Target, a hemerythrin-like domain-containing protein from a hydrothermal vent metagenome: MGNIDKLKQHHIDIKKIAEDMYGHLDEKALSRNATEVRSLMTSVGGKLLVHLSGENSNVYPPLLASEDPAVKATAEKFQKEIEEVKAALASYTGNWPTAASIEGKPAEFIDETKKVFALLTERMAREDKELYTLLPAEDAQPQ

Starting design, a 65-residue minibinder: MSAYEKLHKRYGKPDPDDPDALLVIDPDNGPFYLTPEDYEEAVEDFPEMEEKLKKAFKAAAEANQ

In silico complex, binder last:
């Protein structure tokens, strides 16, 4: 599996975790037991770190080095815009350090979770359609 | 002993709700908890990440929280 295919697989995996998370966003249930959603936060966080780091190594360098100004400008735009998503993820991780923290404020957790995952899914869709399509198809084997 | 087990032993700041997931503070991407499966996937798929992740684990340990 090539690097772009791995990055696209991360999008699929993250969307699946988001669907599982959305299925648990019930205020009364979360006030009683938030261990499963807290575990889903850890799962998505690990996938996101690997994903973002893979993009920094494999997506942005070739696009920012492009001689095509439109390609370079698109990459710069995406690189600038990801900072808002990263800030939201850092706040999200820091605000909900334990299941008990969620159980104490379930409505706030639901609200923040919906905002963060909406940002993630919108961003991933734009990456699939607009960013990754600027990279050349990965060769199977040049030899 | 796996590379992840060595990191856990040396730097470990575990997730309070998942002792196998360890805090990393990545300078580019911020704080996350990383499971052993995520670490192994990252190093297999993107070998250059291993040194970056080691620094992120160390940064988390030094943050004193």
């Amino acid at each position: 599996m090539g690097n772009i295919d791995k990055l696209k697989q991360h999008h699929i995996d993250i969307k699946k975790i988001a669907e599982d998370m959305y299925g648990h966003l019930d205020e009364k249930a979360l006030s009683r037991n938030a261990t499963e959603v807290r575990s889903l936060m850890t799962s998505v966080g690990g996938k996101l770190l690997v994903h973002l780091s893979g993009e920094n190594s494999n997506v942005y360098p070739p696009l920012l080095a492009s001689e095509d100004p439109a390609v370079k400008a698109t990459a710069e735009k995406f690189q600038k815009e990801i900072e808002e998503v990263k800030a939201a993820l850092a706040s999200y991780t820091g605000n909900w350090p334990t299941a008990a923290s969620i159980e104490g404020k379930p409505a706030e957790f639901i609200d923040e979770t919906k905002k963060v995952f909406a940002l993630l899914t919108e961003r991933m869709a734009r990456e699939d359609k607009e960013l990754y399509t600027l990279l050349p198809a990965e060769d199977a084997q040049p030899q | 002993m796996s590379a992840y087990e060595k990191l856990h032993k040396r730097y470990g700041k575990p997730d309070p709700d998942d002792p196998d997931a360890l805090l990393v503070i990545d300078p580019d991407n911020g704080p996350f908890y990383l499971t052993p499966e995520d670490y192994e996937e990252a190093v297999e798929d993107f070998p250059e990440m291993e040194e970056k992740l080691k620094k992120a684990f160390k940064a988390a340990a030094e943050a004193n929280q």

The site was mostly helical. The binder's strands lay across the target's Gly45, Gly46, Leu49 and Leu52. On one side, a binder loop reached the target's Arg38, Thr42, Thr98 and Ala99. On the other, the binder's second helix and the following loop met a patch including the target's Lys6, Leu7, His10, Lys47 and Val50.

All structures and binding effects were computed, and none was measured. Each round made substitutions in the best binder so far, called the parent.

## Round 1

F32W+Y33T changed neighboring residues in the binder's second strand. Phe32 had rested on the target's Gly45 and Leu49, while Tyr33 only grazed the surface around target Thr42. The variant was expected to be a much weaker binder and was dropped. It could not be placed reliably on the target. Tryptophan may have been too bulky against the helix, or threonine too small to replace a ring.

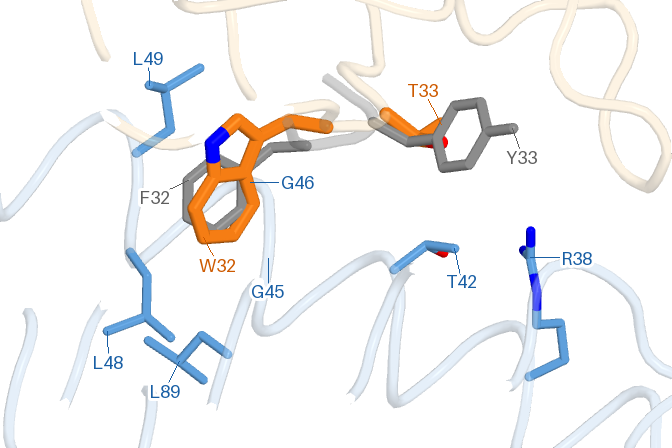
F32W+Y33T near target Thr42, Gly45 and Leu49, with old side chains in gray, new ones in orange and target residues in blue. The close-ups each come from a single predicted structure, whose polar contacts are dashed; the text counts only contacts that most of the models share.

## Round 2

In E41Y+K52F, the binder gave up Glu41, which had a hydrogen bond to target His10 and a salt bridge to Lys47, and Lys52, which brushed target Ser53 and Asn56. Predicted binding was essentially unchanged, so the parent stayed. Tyr41 lay against the target's His10, Lys47 and Val50 and hydrogen-bonded to Asp13, while Phe52 touched Ser53. Binder Asp38 took over the salt bridge, which may have helped make this an even trade.

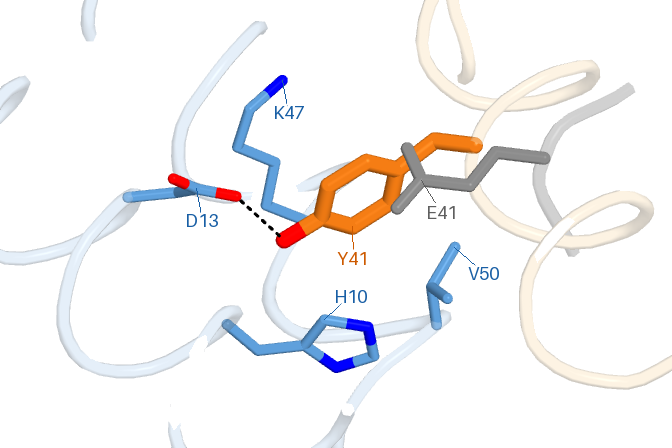
E41Y beside target His10, Asp13, Lys47 and Val50.

## Round 3

L34Y+E48Q replaced Leu34, which sat over target Gly46, and Glu48, which hardly reached target Ser57 and Asn58. The pair was predicted to destabilize the complex and was set aside. No dependable binding arrangement emerged. Glycine lets a partner approach a helix closely, so tyrosine may have lacked room, although its effect was not isolated.

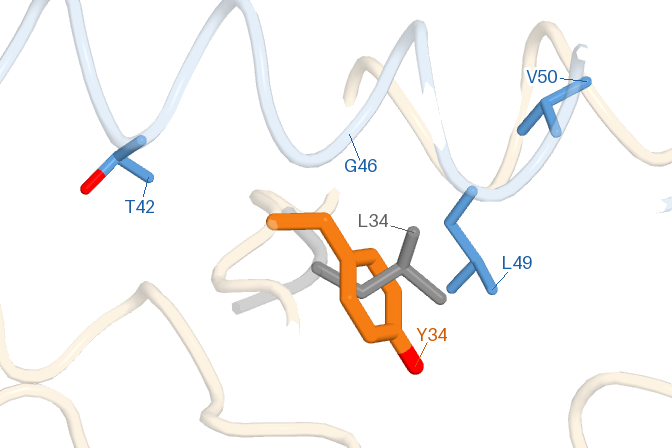
L34Y near target Thr42, Gly46, Leu49 and Val50.

## Round 4

D26Y+E41P altered Asp26, a first-strand residue lying against target Leu49, and Glu41, the partner of target His10 and Lys47. The result was a predicted loss, with an uncertain binding geometry, and the parent was retained. Proline lacks the backbone amide hydrogen that a helix needs and could have distorted the binder's second helix. Tyr26 may also have contributed.

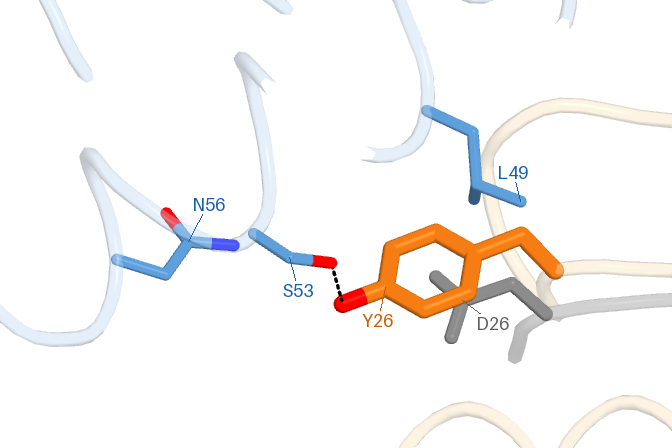
D26Y near target Leu49, Ser53 and Asn56.

## Round 5

F32Y+D38E added a hydroxyl to the ring covering target Gly45 and Leu49 and lengthened the acid over target Gly46. The variant was predicted to bind about as tightly as the parent and was not adopted. Both new side chains kept their predecessors' contacts, suggesting that these positions tolerated modest extensions.

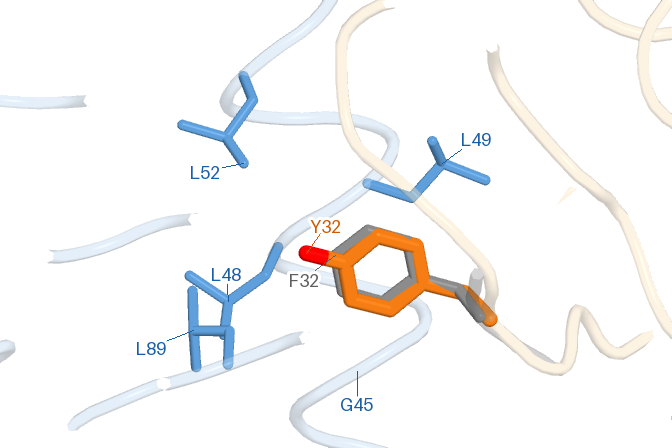
F32Y with target Gly45, Leu49 and Leu52.

## Round 6

D17M+D26F exchanged two acids for hydrophobic residues. Asp17 had leaned on target Arg38 and hydrogen-bonded to the backbone of Ala99, and Asp26 had touched target Leu49. This design was predicted to bind more weakly and was discarded. Its position on the target was unresolved. Methionine could not have kept the side-chain hydrogen bond, and a ring at 26 may have crowded the strand.

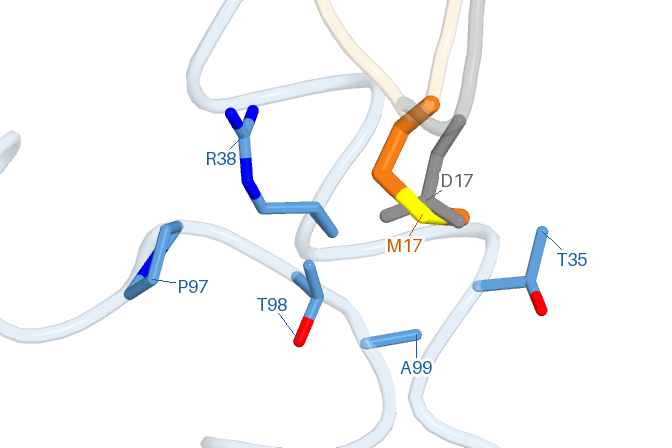
D17M near target Thr35, Arg38, Thr98 and Ala99.

## Round 7

D18N+D28E modified two binder loops. Asp18 had skimmed target Thr42, and the backbone of Asp28 had hydrogen-bonded to target Lys86. The substitutions were predicted to stabilize the complex, and the variant became the parent. Glu28 kept that bond and also reached target Asn56, while binder Phe32 picked up target Leu52. Asn18 remained peripheral. The longer reach of glutamate plausibly helped, though removing a charge at 18 may also have mattered.

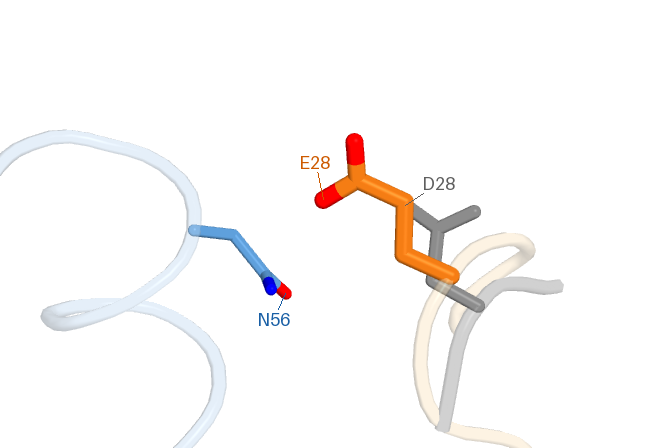
D28E beside target Asn56.

## Round 8

L22A+N29W paired Leu22, which had no lasting target contact, with Asn29, which touched target Leu52 and hydrogen-bonded to Ser53, Asn56 and Lys86. The outcome was a predicted gain, and both substitutions were carried forward. Trp29 gave up the hydrogen bonds but spread over the target's Leu49, Leu52, Ile82 and Lys86, as a few neighboring contacts lapsed. Burying this largely nonpolar patch could have paid off, but so could an indirect effect of Ala22.

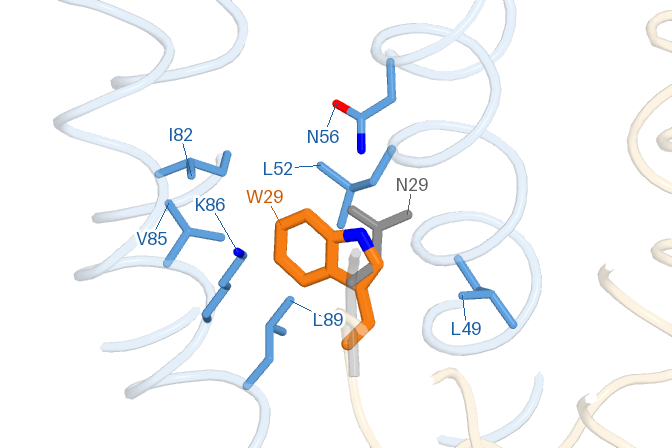
N29W among target Leu49, Leu52, Ile82 and Lys86.

## Round 9

D17Y replaced the loop aspartate, which in this parent touched the target's Arg38, Thr98 and Ala99 and hydrogen-bonded to the Ala99 backbone. The variant was expected to be a stronger binder and became the new parent. Tyr17 preserved those interactions, extended to target Thr35 and Ser39, and hydrogen-bonded through its backbone to Ser39. As the only substitution, it accounted for the gain, probably because it filled the space between the target's helix and loop while still offering a polar tip.

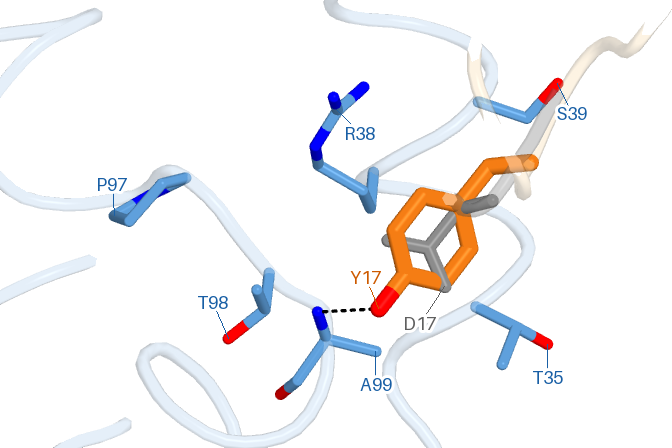
D17Y among target Thr35, Arg38, Ser39, Thr98 and Ala99.

## Round 10

A42F+E48R enlarged Ala42, which sat against target Val50, and reversed the charge of Glu48, by then hydrogen-bonded to target Asn58. A large predicted loss followed, and the parent stood. Phe42 found no partner beyond Val50, and Arg48 made no persistent contact. The ring may have strained a close fit, and the lost hydrogen bond may have added to the cost.

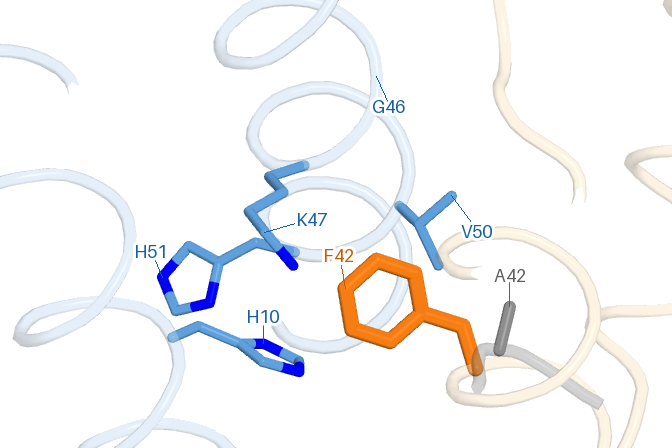
A42F near target His10, Lys47 and Val50.

## Round 11

D15Q+D26N neutralized two acids. Asp15 had formed a salt bridge with target Arg38 and a hydrogen bond with Thr42, while Asp26 still lay on target Leu49. The variant was predicted to bind far more weakly and was rejected. No trustworthy model of the complex resulted. Losing the salt bridge was a plausible cause, although position 26 had also changed in earlier predicted losses.

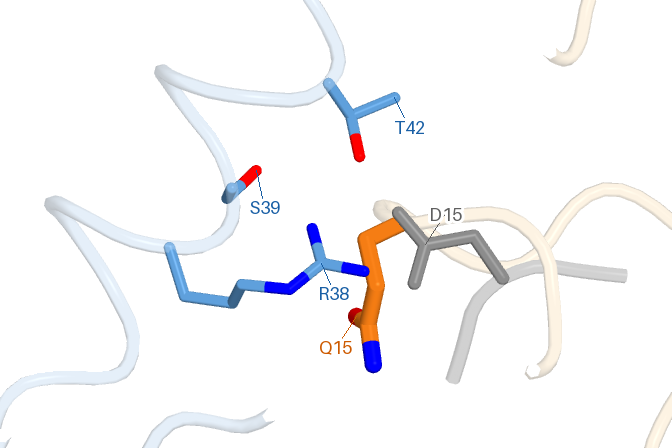
D15Q near target Arg38, Ser39 and Thr42, with the variant laid onto the earlier design's pose.

## Round 12

Y33F+A42V removed the hydroxyl from Tyr33, now resting on target Thr42, and put a branched side chain in place of the alanine facing target Val50. The changes were predicted to destabilize the complex and were not kept. Both residues retained the same partners, so the contacts offered no explanation. Valine's poorer suitability for helices was one possibility.

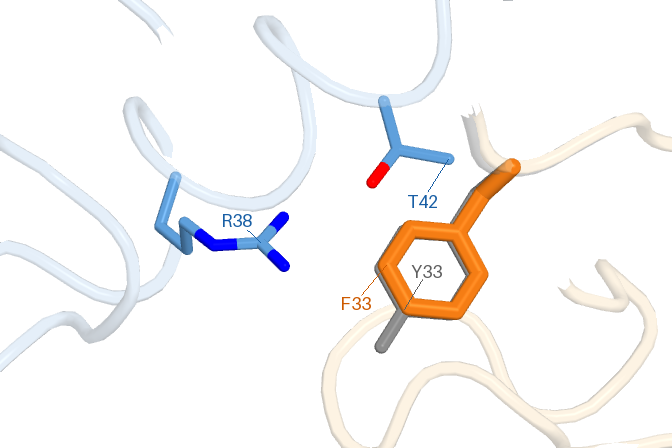
Y33F beside target Arg38 and Thr42.

## Round 13

Y17Q+A21T changed the tyrosine lodged between target Arg38 and Ala99, along with Ala21, which only just reached target Thr42. The design was expected to be a far weaker binder, leaving the parent in place. Gln17 made only a hydrogen bond to the backbone of target Thr35, and Thr21 stayed marginal. Losing the ring's broad contact surface was the likelier cause.

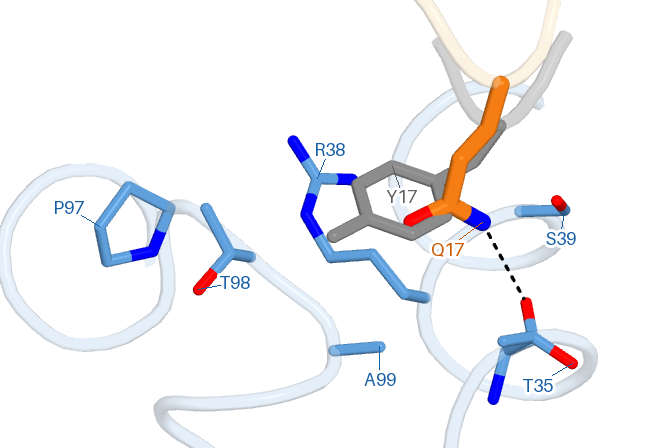
Y17Q near target Thr35, Arg38, Thr98 and Ala99.

## Round 14

Y33D+F46Y replaced Tyr33, on target Thr42, and Phe46, which nestled among the target's Asn3, Leu7, His10, Gly54 and Asn58. The pair was predicted to destabilize the complex severely and was dropped. Asp33 gained a salt bridge to target Arg38 and hydrogen bonds to Thr42 and Gly46, but Tyr46 touched only Gly54, and binder Tyr17 lost its bond to target Ala99. The extra hydroxyl may not have fitted the pocket, and the new polar contacts apparently could not compensate.

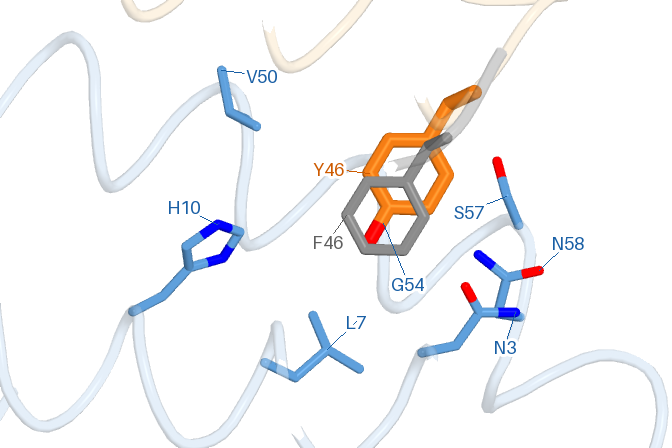
F46Y near target Asn3, Leu7, His10, Gly54 and Asn58.

## Round 15

D26R+Y33N put a positive charge in place of the aspartate on target Leu49 and a small amide in place of the ring on target Thr42. The predicted loss was large, and the parent remained. With no credible docked structure, the cause was unclear. Every replacement at 26 had left the complex uncertain, hinting that the aspartate supported the binder's local shape, but none was tested alone.

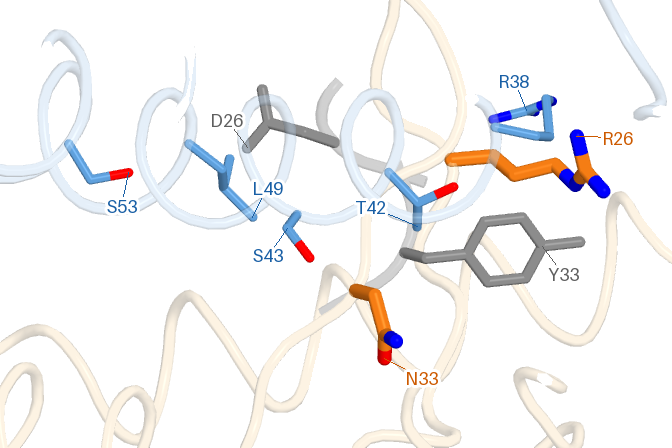
D26R+Y33N near target Arg38, Thr42, Leu49 and Ser53.

## Round 16

Y17H+A21Q placed a smaller ring where tyrosine spanned target Thr35, Arg38 and Ala99, and lengthened the alanine at the edge of target Thr42. Binding was predicted to be weaker, so neither substitution was kept. His17 touched only Arg38. Gln21 hydrogen-bonded to Thr42, but binder Asp15 lost its own bond to that residue. Histidine was probably too short to bridge the target's helix and loop.

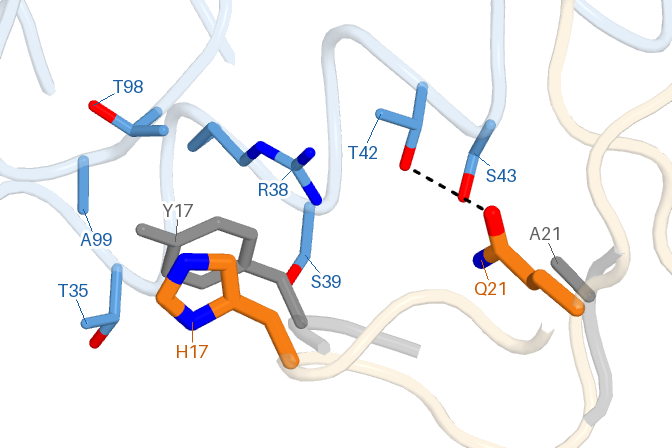
Y17H+A21Q near target Thr35, Arg38, Thr42 and Ala99.

## Round 17

H8F+W29N changed His8, a first-helix residue with no regular target contact, and restored asparagine where Trp29 covered the target's Leu49, Leu52, Ile82 and Lys86. The variant was predicted to bind more tightly and took over as parent. Asn29 touched Leu52 and hydrogen-bonded to target Asn56 and Lys86, while binder Glu48 gained a bond to target Ser57. Phe8 stayed off the interface and may have acted through the binder's fold. Since swaps in both directions at 29 had accompanied predicted gains, neither residue was shown to be superior.

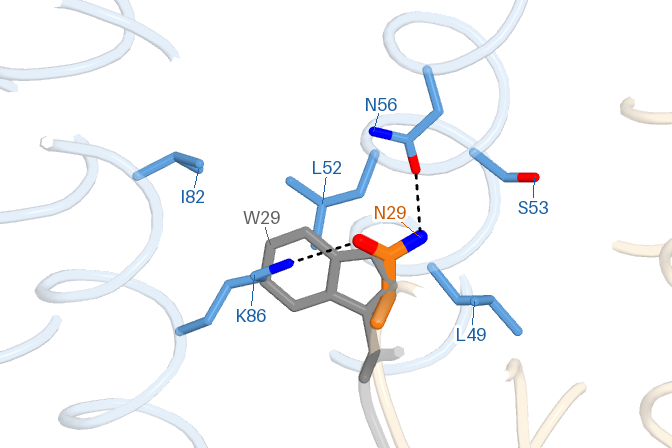
W29N among target Leu49, Leu52, Asn56 and Lys86.

## Round 18

Y17F+D45N removed the hydroxyl from the tyrosine bonded to the backbone of target Ala99, and the charge from Asp45, which lay against target Lys6. The variant was expected to be a much weaker binder and was discarded. Phe17 still touched target Arg38, Thr98 and Ala99 but lost Thr35 and the Ala99 hydrogen bond. Asn45 stayed on Lys6 without its backbone bond, and binder Glu41 lost its salt bridge to target Lys47. Both the hydroxyl and the charge may have mattered.

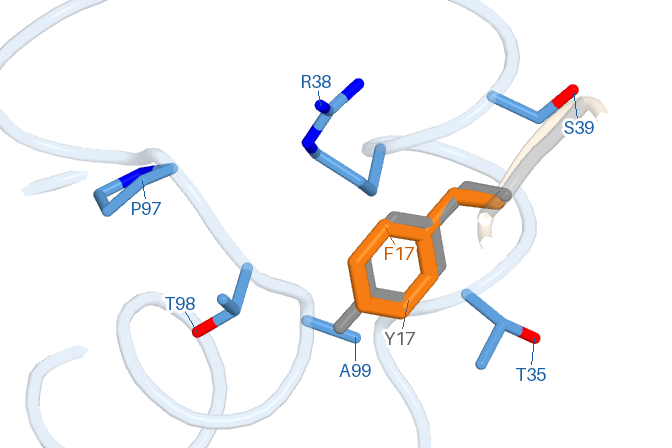
Y17F among target Thr35, Arg38, Thr98 and Ala99.

## Round 19

D38E+F46M lengthened Asp38, which lay over target Gly46 and paired with Lys47, and replaced the phenylalanine in the pocket by target Leu7 and His10. The design was predicted to bind much more weakly and was not adopted. Glu38 reached target Val50 and the Lys47 backbone, but the salt bridges to Lys47 disappeared. Met46 shifted toward target Ser53, Gly54 and Ser57. Because D38E had been tolerated in round 5, leaving the pocket was the more probable cause.

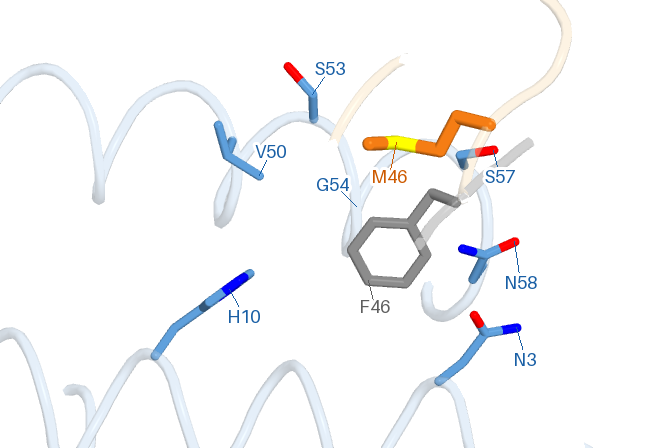
F46M near target Asn3, His10, Ser53, Gly54 and Ser57.

## The final design and the target's preferences

The best design came from round 17 and carried H8F+D17Y+D18N+L22A+D28E. It was expected to be a far stronger binder than the starting design, and its interface was modelled with confidence.

Final sequence: MSAYEKLFKRYGKPDPYNPDAALVIDPENGPFYLTPEDYEEAVEDFPEMEEKLKKAFKAAAEANQ

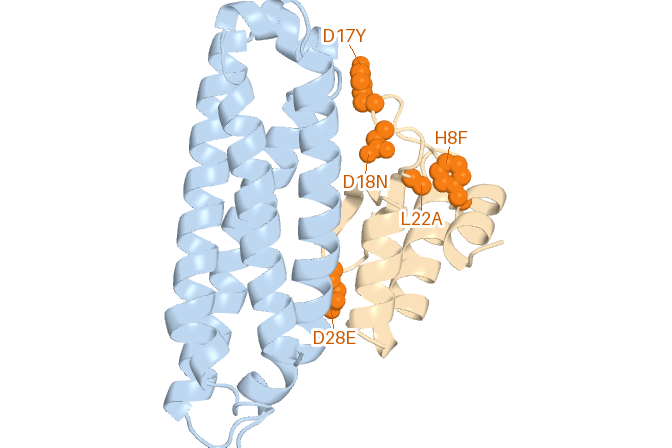
The whole final complex, with the target in pale blue, the binder in pale orange and side chains that differ from the start as orange spheres.

The predictions favored an aromatic residue at each end of the site. The clearest case was tyrosine at binder position 17, with a ring against target Arg38 and Thr98 and a hydroxyl able to reach the Ala99 backbone. At position 46 they favored phenylalanine in the pocket by target Leu7 and His10, since both tyrosine and methionine lost much of that fit.

Between these anchors, the evidence came from paired substitutions and was less direct. It favored phenylalanine or tyrosine at 32 over target Gly45 and Leu49, tyrosine at 33, leucine at 34, and a small alanine at 42 against target Val50. Acids suited the basic rim, with binder Asp15 facing target Arg38, Asp38 and Glu41 facing Lys47, and Asp45 facing Lys6. Glu28 and Glu48 reached the target's polar edge, and position 29 accepted either asparagine or tryptophan.

The predictions argued against replacing binder Asp26, neutralizing Asp15 or Asp45, adding much bulk where the binder lay close to the target's Gly45, Gly46 and Val50, putting proline in the contacting helix, or giving up an anchoring ring's fit for new polar contacts.